# Fitting a nanobody to a Yarrowia transferase-domain protein

A loop glutamate sits within a few residues of two lysines and a second glutamate, giving this binding site a closely spaced mix of charges. The target is a 4'-phosphopantetheinyl transferase domain-containing protein from Yarrowia, and the binder is a nanobody.

Target sequence: MTSIGVDILRTARIGQILAGKTRDRFVRKILHPTEITRMSKYPDHVQFVASTFSAKEALFKTLDRQDQKLFEFKEWYRGVDESTGRRLISNPDYRLMAHEEFVVSVSHDGDYTIANVLRKKKE

Starting nanobody: QVQLVESGGGLVQAEGSLRLSCLVSGDDFSDGTVGWYRQAPGKQREFVARINDRGLTLYADSVRGRFTISKDNSKKTLYLQMGSLQPEDTAVYYCRLLDGYDYWGQGTQVTVSS

Modelled complex:
Amino acid sequence: MTSIGVDILRTARIGQILAGKTRDRFVRKILHPTEITRMSKYPDHVQFVASTFSAKEALFKTLDRQDQKLFEFKEWYRGVDESTGRRLISNPDYRLMAHEEFVVSVSHDGDYTIANVLRKKKE
Amino acid sequence: QVQLVESGGGLVQAEGSLRLSCLVSGDDFSDGTVGWYRQAPGKQREFVARINDRGLTLYADSVRGRFTISKDNSKKTLYLQMGSLQPEDTAVYYCRLLDGYDYWGQGTQVTVSS
């Protein structure tokens, strides 16, 4: 099975959330603990969160309805396959994780952040 | 600050039942996602079940239909009712809280004899 998810957002929307009183709640809801740690070392927190949120929205769109109902942003995390350099988004507790992979690409320019996720079978 | 203490493990015969508990002290139990993981000798730790802040449950395929996860927010306690136990369920069972950080308990041993 192969499917594609795409998400686009205005980066300033994330900037407004992170500047407001709900910053901590939003970050804890969207980011996995490993991503919170990485964010603390990344100079542009707004872009980091925008990229991660958009990637997870794109991921959500690749899931079937049953898995969408169970979806939690913070259970999934962005990473890199050390052997290939491919950017992935993973959840070890996802029932099909052993058989599938989710390849992610994020781009941003000007006012926008866009993410694409390709869900495909592992070899 | 946040501490997780598992209890209820022990020795049980195959086809038996056990109920595990995990008392969570400290910060917001009810807003986090809480779950059970297990590690058998010589194996990696594996997911068993979790329940999120909306009460939605997720189970590993190996335990679906036999185990039931639940929680009591007023007691800050997570439960795992384990039924139809098999020797393959033998492991140390760990409680986990995911809420900004990843918190783990020390584990409780479950041993299922044939």

Numbering runs sequentially along each chain, without an antibody scheme. All structures and binding changes come from a prediction model's assessment of each variant, not from measurement.

The loop glutamate, target Glu72, initially meets the binder's CDR1 and CDR2 loops. CDR3 lies against target Arg28, Pro33, Lys74 and Glu75, while binder Tyr37, Phe47 and Arg96 surround target Asp93.

## Round 1: Asp28Thr, Ser30Asp and Asp53Ser

In CDR1, Asp28 and Ser30 make no lasting target contact. In CDR2, Asp53 sits near the like charge of target Glu72. After these edits, the binder likely binds far more loosely than the starting design.

The variant cannot be placed reliably, so contacts offer no explanation. The starting design remains the current lead.

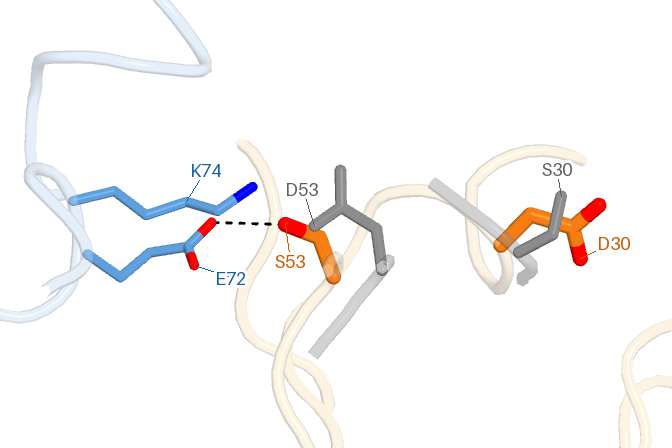
Asp53Ser and Ser30Asp, with old side chains in gray, new ones in orange, and target Glu72 and Lys74 in blue. Only one of the repeated predictions is pictured each time, with dashes for its possible hydrogen bonds; some don't hold up in repeat predictions, and the text doesn't count them.

## Round 2: Asp28Leu

Binder Asp28, which has no regular partner on the target, becomes hydrophobic. For Asp28Leu, predicted binding is higher, and this variant becomes the current lead.

The leucine only grazes target Arg28, while binder Arg50 gains a salt bridge to target Glu72. The benefit may be indirect, perhaps through a shift in how CDR1 sits.

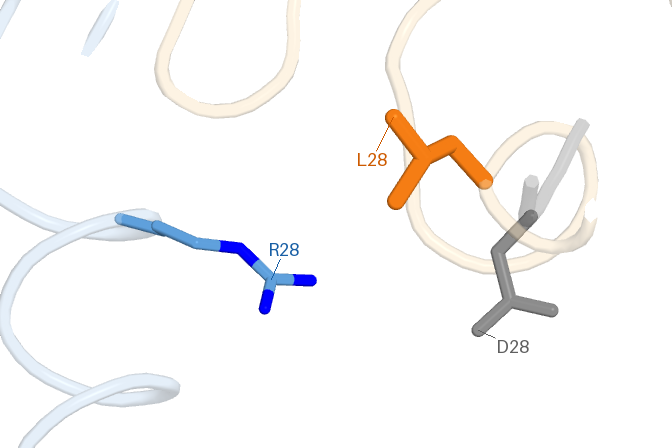
Asp28Leu with target Arg28.

## Round 3: Asp31Asn and Gly32Leu

In CDR1, Asp31 forms a salt bridge with target Arg25, and Gly32 brushes target Lys74. This variant is predicted to be a far worse binder than the current lead.

No dependable binding geometry emerges. Asparagine lacks the bridge's charge and leucine may crowd the loop, so either edit could be responsible.

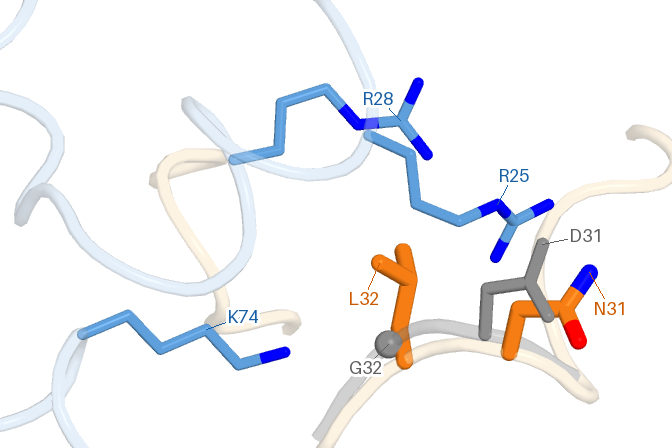
Asp31Asn and Gly32Leu overlaid on the earlier pose, with target Arg25, Arg28 and Lys74.

## Round 4: Arg50Tyr

Arg50 in CDR2 hydrogen-bonds to the backbone of target Leu70 and forms salt bridges with target Glu72 and Glu75. After Arg50Tyr, the binder likely binds much more loosely.

Its placement is uncertain, but a rigid, neutral ring probably cannot replace a flexible positive side chain beside these glutamates.

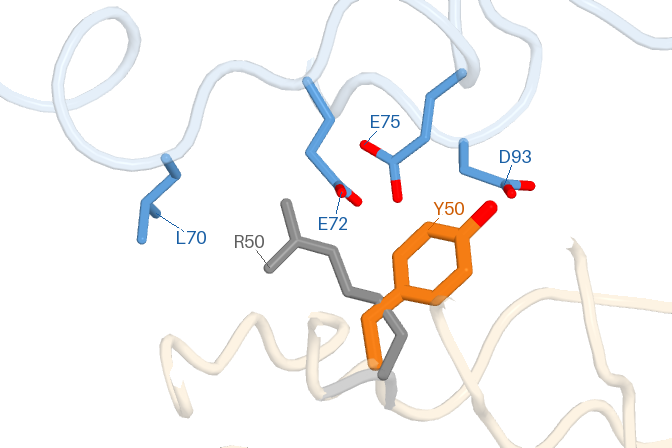
Arg50Tyr overlaid on the earlier pose, with target Leu70, Glu72, Glu75 and Asp93.

## Round 5: Leu56Ala and Asp99Tyr

Leu56 in CDR2 grazes target Lys69, while Asp99 in CDR3 rests against target Arg28 in a salt bridge. For this pair, predicted binding is higher, and both edits carry forward.

Tyr99 lies against target Arg28, with a backbone hydrogen bond to it, and Ala56 brushes target Lys69 and Leu70. Binder Asn52 and Arg54 gain hydrogen bonds to target Glu72 and the Phe71 backbone, respectively. Aromatic packing may outweigh the lost bridge, or the smaller alanine may let CDR2 settle.

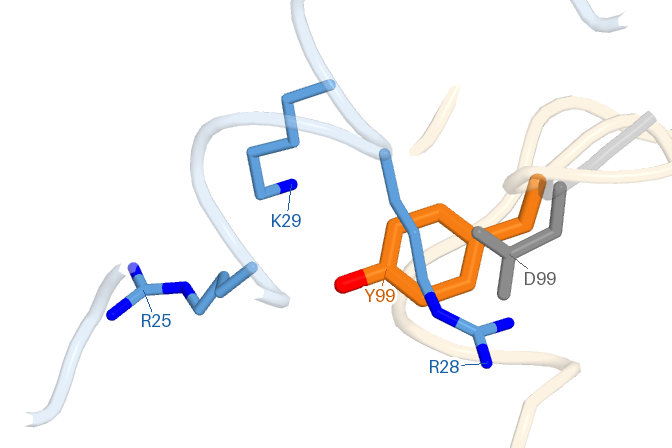
Asp99Tyr with target Arg25, Arg28 and Lys29.

## Round 6: Thr33Ile

Thr33 in CDR1 hydrogen-bonds to target Glu72 and Lys74. The Thr33Ile variant is predicted to be a far worse binder than the current lead.

Isoleucine presses against target Glu72, Lys74 and Glu75, and binder Arg54 loses its bond to target Phe71. Covering charged groups without offering a hydrogen bond is probably costly.

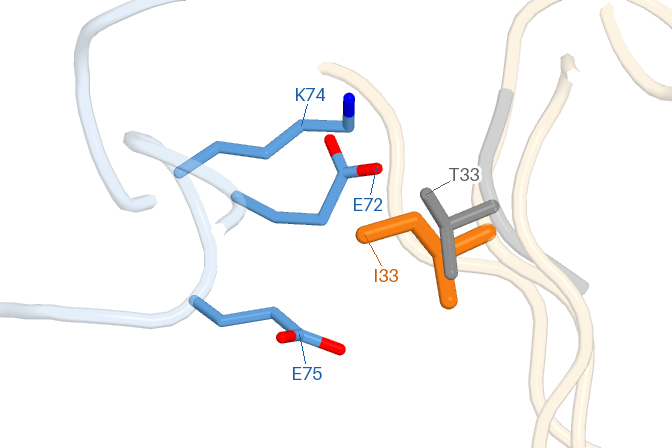
Thr33Ile with target Glu72, Lys74 and Glu75.

## Round 7: Tyr101Gly

Tyr101 in CDR3 makes only glancing contact with target Pro33. After Tyr101Gly, the binder likely binds about as before, and the current lead is unchanged.

Glycine keeps that faint contact, suggesting that the ring adds little. Binder Tyr99 trades its backbone bond to target Arg28 for packing against target Lys74, and binder Asn52 loses its packing against target Glu72.

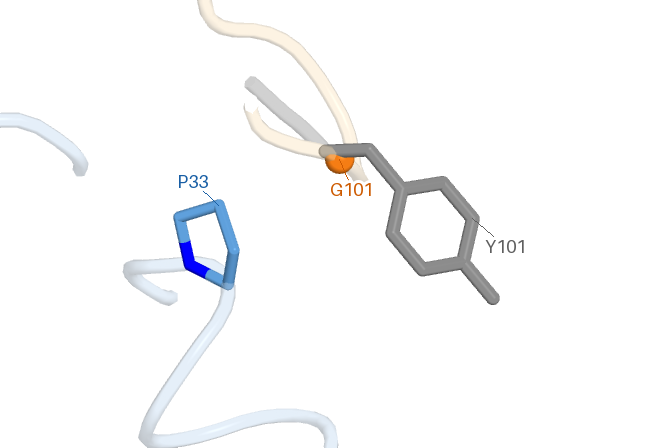
Tyr101Gly with target Pro33.

## Round 8: Leu98Asp

Leu98 in CDR3 nestles against target Pro33, Lys74 and Glu75. For Leu98Asp, predicted binding is far lower.

The modelled complex is unreliable. Aspartate plausibly sacrifices nonpolar packing while bringing a negative charge close to target Glu75.

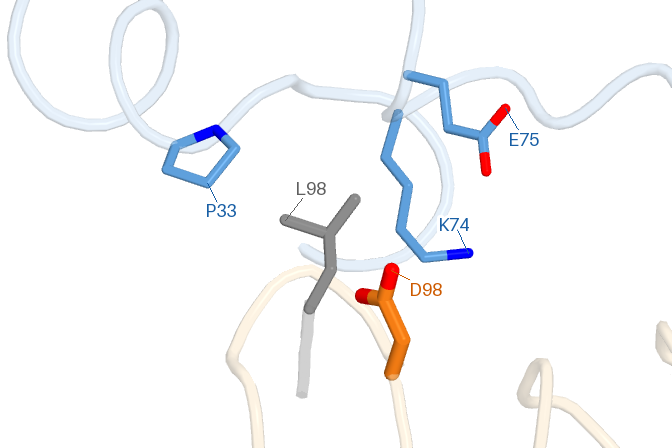
Leu98Asp with target Pro33, Lys74 and Glu75.

## Round 9: Asn52Thr, Thr57Asn and Tyr101Gly

In CDR2, Asn52 rests against and hydrogen-bonds to target Glu72, and Thr57 skims target Leu70. Binder Tyr101 grazes target Pro33. This variant is predicted to be a better binder than the current lead, and all three edits carry forward.

Thr52 keeps the packing without the hydrogen bond, while Asn57 and Gly101 remain peripheral. Binder Ala56 and Tyr99 gain packing against target Leu70 and Lys74, respectively, although binder Thr33 and Tyr99 lose their bonds to target Glu72 and Arg28. Since Tyr101Gly alone changes little, the gain probably involves the CDR2 edits or the combination.

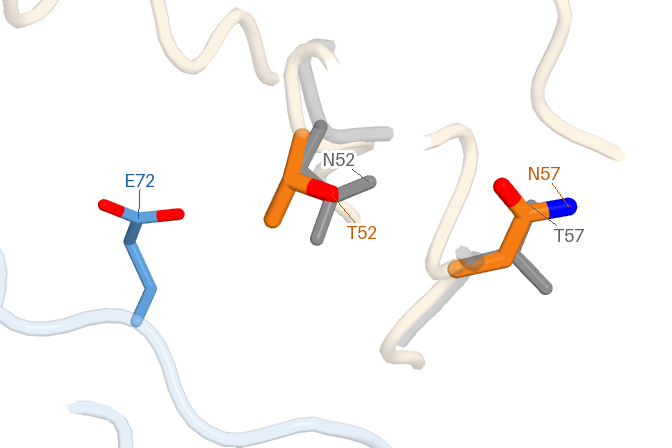
Asn52Thr and Thr57Asn with target Glu72.

## Round 10: Asp53Ser and Ala56Val

Binder Asp53 forms a salt bridge with target Lys29 despite lying near target Glu72, and binder Ala56 rests on target Leu70. After these edits, the binder likely binds far more loosely.

Ser53 hydrogen-bonds to target Glu72 and Lys74, but the bridge is gone, and Val56 only brushes target Lys69 and Leu70. Binder Arg50 loses its bond to target Leu70, and binder Phe47 its packing against target Asp93. Lost charge, added bulk or both may outweigh the new bonds.

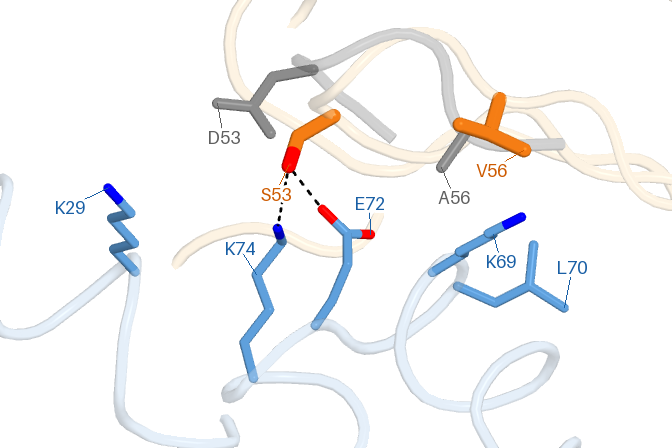
Asp53Ser and Ala56Val with target Lys29, Lys69, Leu70, Glu72 and Lys74.

## Round 11: Leu98Gln and Gly100Glu

In CDR3, Leu98 sits against target Pro33, Lys74 and Glu75, while Gly100 lightly contacts target Arg28, Pro33 and Ile36. For this pair, predicted binding is much lower.

No convincing complex emerges. A polar replacement for Leu98 echoes round 8, though the new glutamate may also lack room.

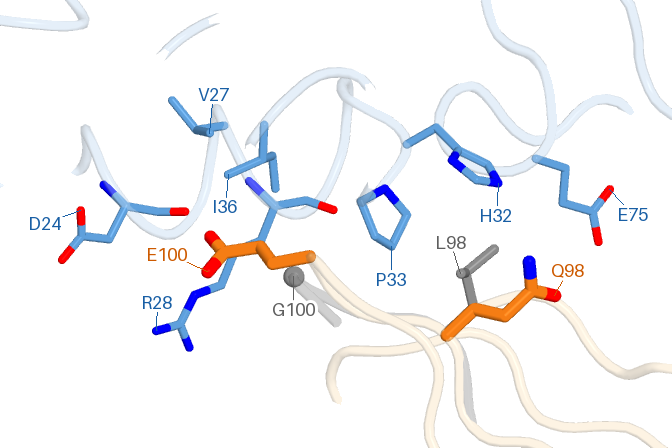
Leu98Gln and Gly100Glu overlaid on the earlier pose, with target residues including Arg28, Pro33, Ile36 and Glu75.

## Round 12: Tyr99Leu

Binder Tyr99 spreads across target Arg28, Lys29 and Lys74. The Tyr99Leu variant is predicted to be a far worse binder than the current lead.

Leucine reaches target Arg28 and Lys74 but misses Lys29. Despite some new contacts elsewhere, binder Arg50 and Ala56 lose their hold on target Leu70. A broad aromatic face, which can attract positive groups, probably suits this basic patch better than an aliphatic chain.

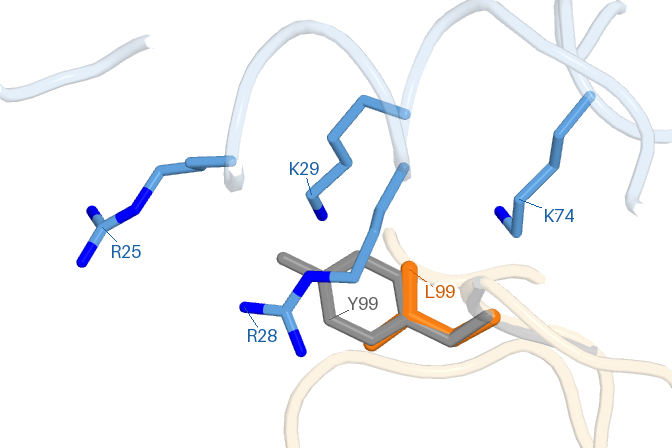
Tyr99Leu with target Arg25, Arg28, Lys29 and Lys74.

## Round 13: Gly32Tyr, Gly101Ser and Asp102Pro

Gly32 in CDR1 skims target Lys74, while Gly101 and Asp102 in CDR3 graze target Pro33. After these edits, the binder likely binds much more loosely.

Without a trustworthy placement, the cause is unclear. Bulk at binder position 32 is a suspect, as in round 3, but proline could also distort CDR3.

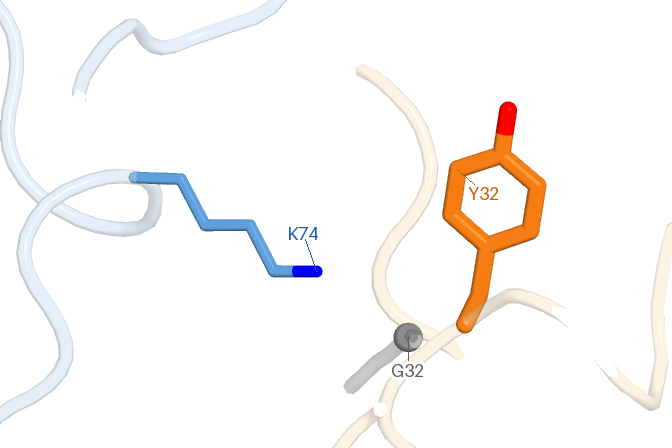
Gly32Tyr with target Lys74.

## Round 14: Arg50Tyr, Asn57Val and Asp102Met

Binder Arg50 bonds to the target's Leu70 backbone and pairs with its Glu75. Binder Asn57 and Asp102 brush target Leu70 and Pro33, respectively. For these edits, predicted binding is far lower.

The variant has no clear position on the target. Round 4 suggests that Arg50Tyr could account for this, leaving the other edits unjudged.

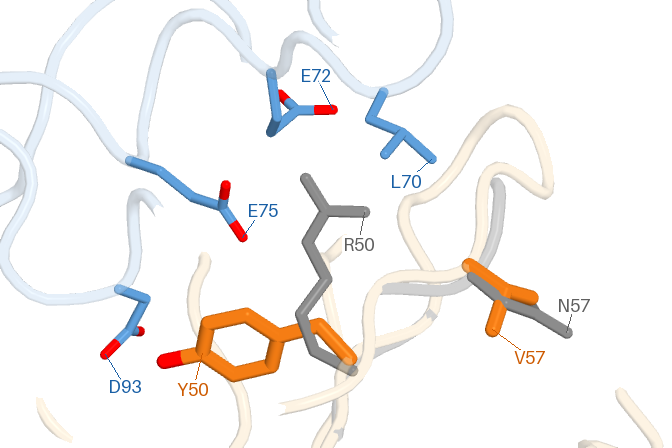
Arg50Tyr and Asn57Val overlaid on the earlier pose, with target Leu70, Glu72, Glu75 and Asp93.

## Round 15: Thr52Asn and Tyr99Asp

Both edits restore starting residues. Binder Thr52 lies against target Glu72, and binder Tyr99 against target Arg28, Lys29 and Lys74. This variant is predicted to be a much worse binder than the current lead.

Asn52 regains its hydrogen bond to target Glu72, and Asp99 its bridge to target Arg28. However, binder Thr33 loses its bond to target Lys74, and binder Ala56 its packing against target Leu70. Round 12 points to the missing ring, though Thr52Asn may contribute.

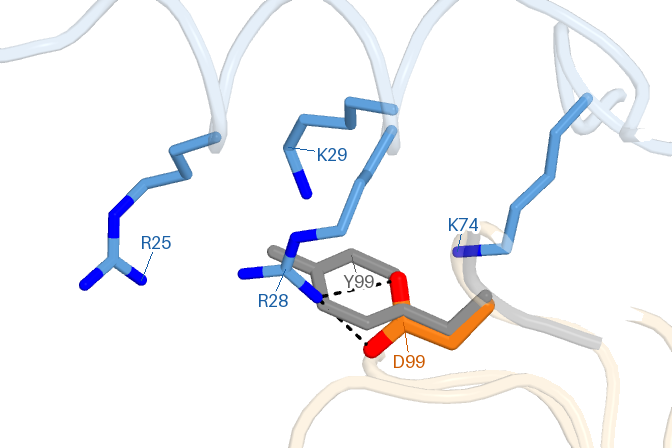
Tyr99Asp with target Arg25, Arg28, Lys29 and Lys74.

## Round 16: Leu58Met, Arg96His and Gly101Asp

Leu58 in CDR2 grazes target Leu70 and Asp93. In CDR3, Arg96 forms a salt bridge with target Asp93, and Gly101 skims target Pro33. After these edits, the binder likely binds far more loosely.

Met58 settles against target Leu70 and Asp101 stays peripheral, but His96 has no lasting contact, and binder Arg50 loses its bond to target Leu70. Histidine is shorter than arginine and mostly neutral, so the broken bridge is a plausible cause, though untested alone.

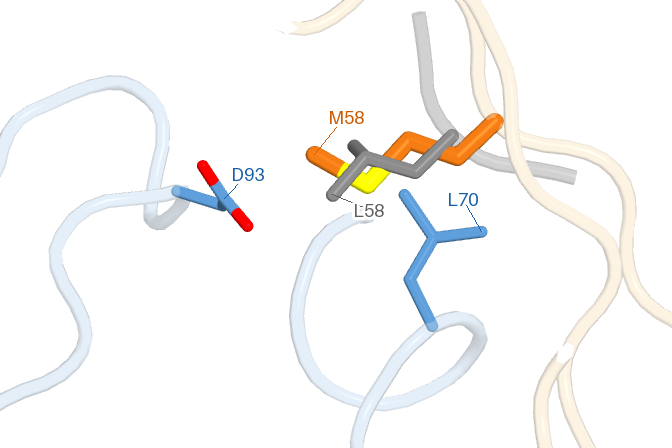
Leu58Met with target Leu70 and Asp93.

## Round 17: Gly100Leu and Gly101Tyr

Both CDR3 glycines lightly touch target Pro33, and Gly100 also brushes target Arg28 and Ile36. For this pair, predicted binding is much lower.

No reliable arrangement emerges. Earlier leads tolerate Tyr101, so suspicion falls on Leu100, which may crowd the target or restrict the loop's backbone.

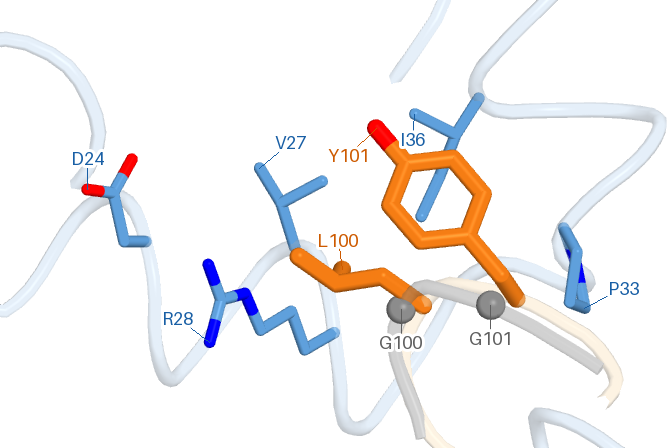
Gly100Leu and Gly101Tyr overlaid on the earlier pose, with target Asp24, Val27, Arg28, Pro33 and Ile36.

## What this target wants from a binder

The best design is the round 9 variant, which carries Asp28Leu, Asn52Thr, Leu56Ala, Thr57Asn, Asp99Tyr and Tyr101Gly. It is predicted to bind far better than the start, with a confidently modelled interface.

Final nanobody: QVQLVESGGGLVQAEGSLRLSCLVSGDLFSDGTVGWYRQAPGKQREFVARITDRGANLYADSVRGRFTISKDNSKKTLYLQMGSLQPEDTAVYYCRLLYGGDYWGQGTQVTVSS

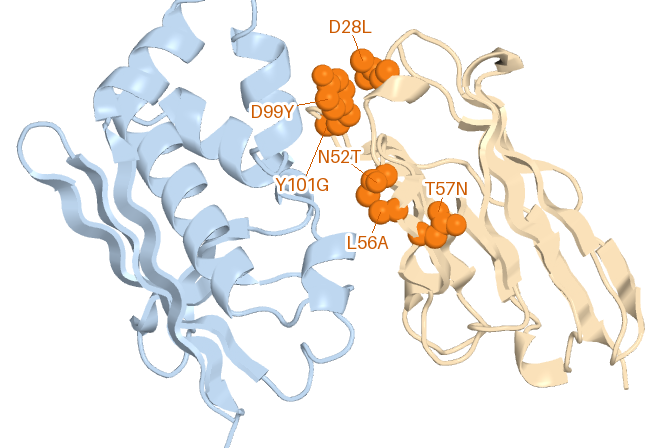
The final complex, with the target pale blue, the binder pale orange, and side chains that differ from the start as orange spheres.

The predictions most clearly favor four binder residues, each tested by a single edit. Thr33 offers a small polar side chain to target Lys74, and Arg50 supplies a positive group to target Glu75 and the Leu70 backbone. Leu98 provides nonpolar packing against target Pro33, Lys74 and Glu75, while Tyr99 lays an aromatic ring across target Arg28, Lys29 and Lys74. At the edge, leucine is also favored over aspartate at binder position 28.

Combined edits give weaker support to keeping binder Asp31, Asp53 and Arg96 opposite target Arg25, Lys29 and Asp93, respectively, and compact Thr52 and Ala56 against target Glu72 and Leu70. Binder Tyr37 and Phe47 at target Asp93, and binder Arg54 at the target's Phe71 backbone, complete the interface but are untested.

The predictions disfavor polar replacements for binder Leu98, a hydrophobic replacement for Thr33, and loss of the Arg50 charge or the Tyr99 ring. More tentatively, they disfavor bulk at binder Gly32 and Gly100, where light contact need not mean spare room.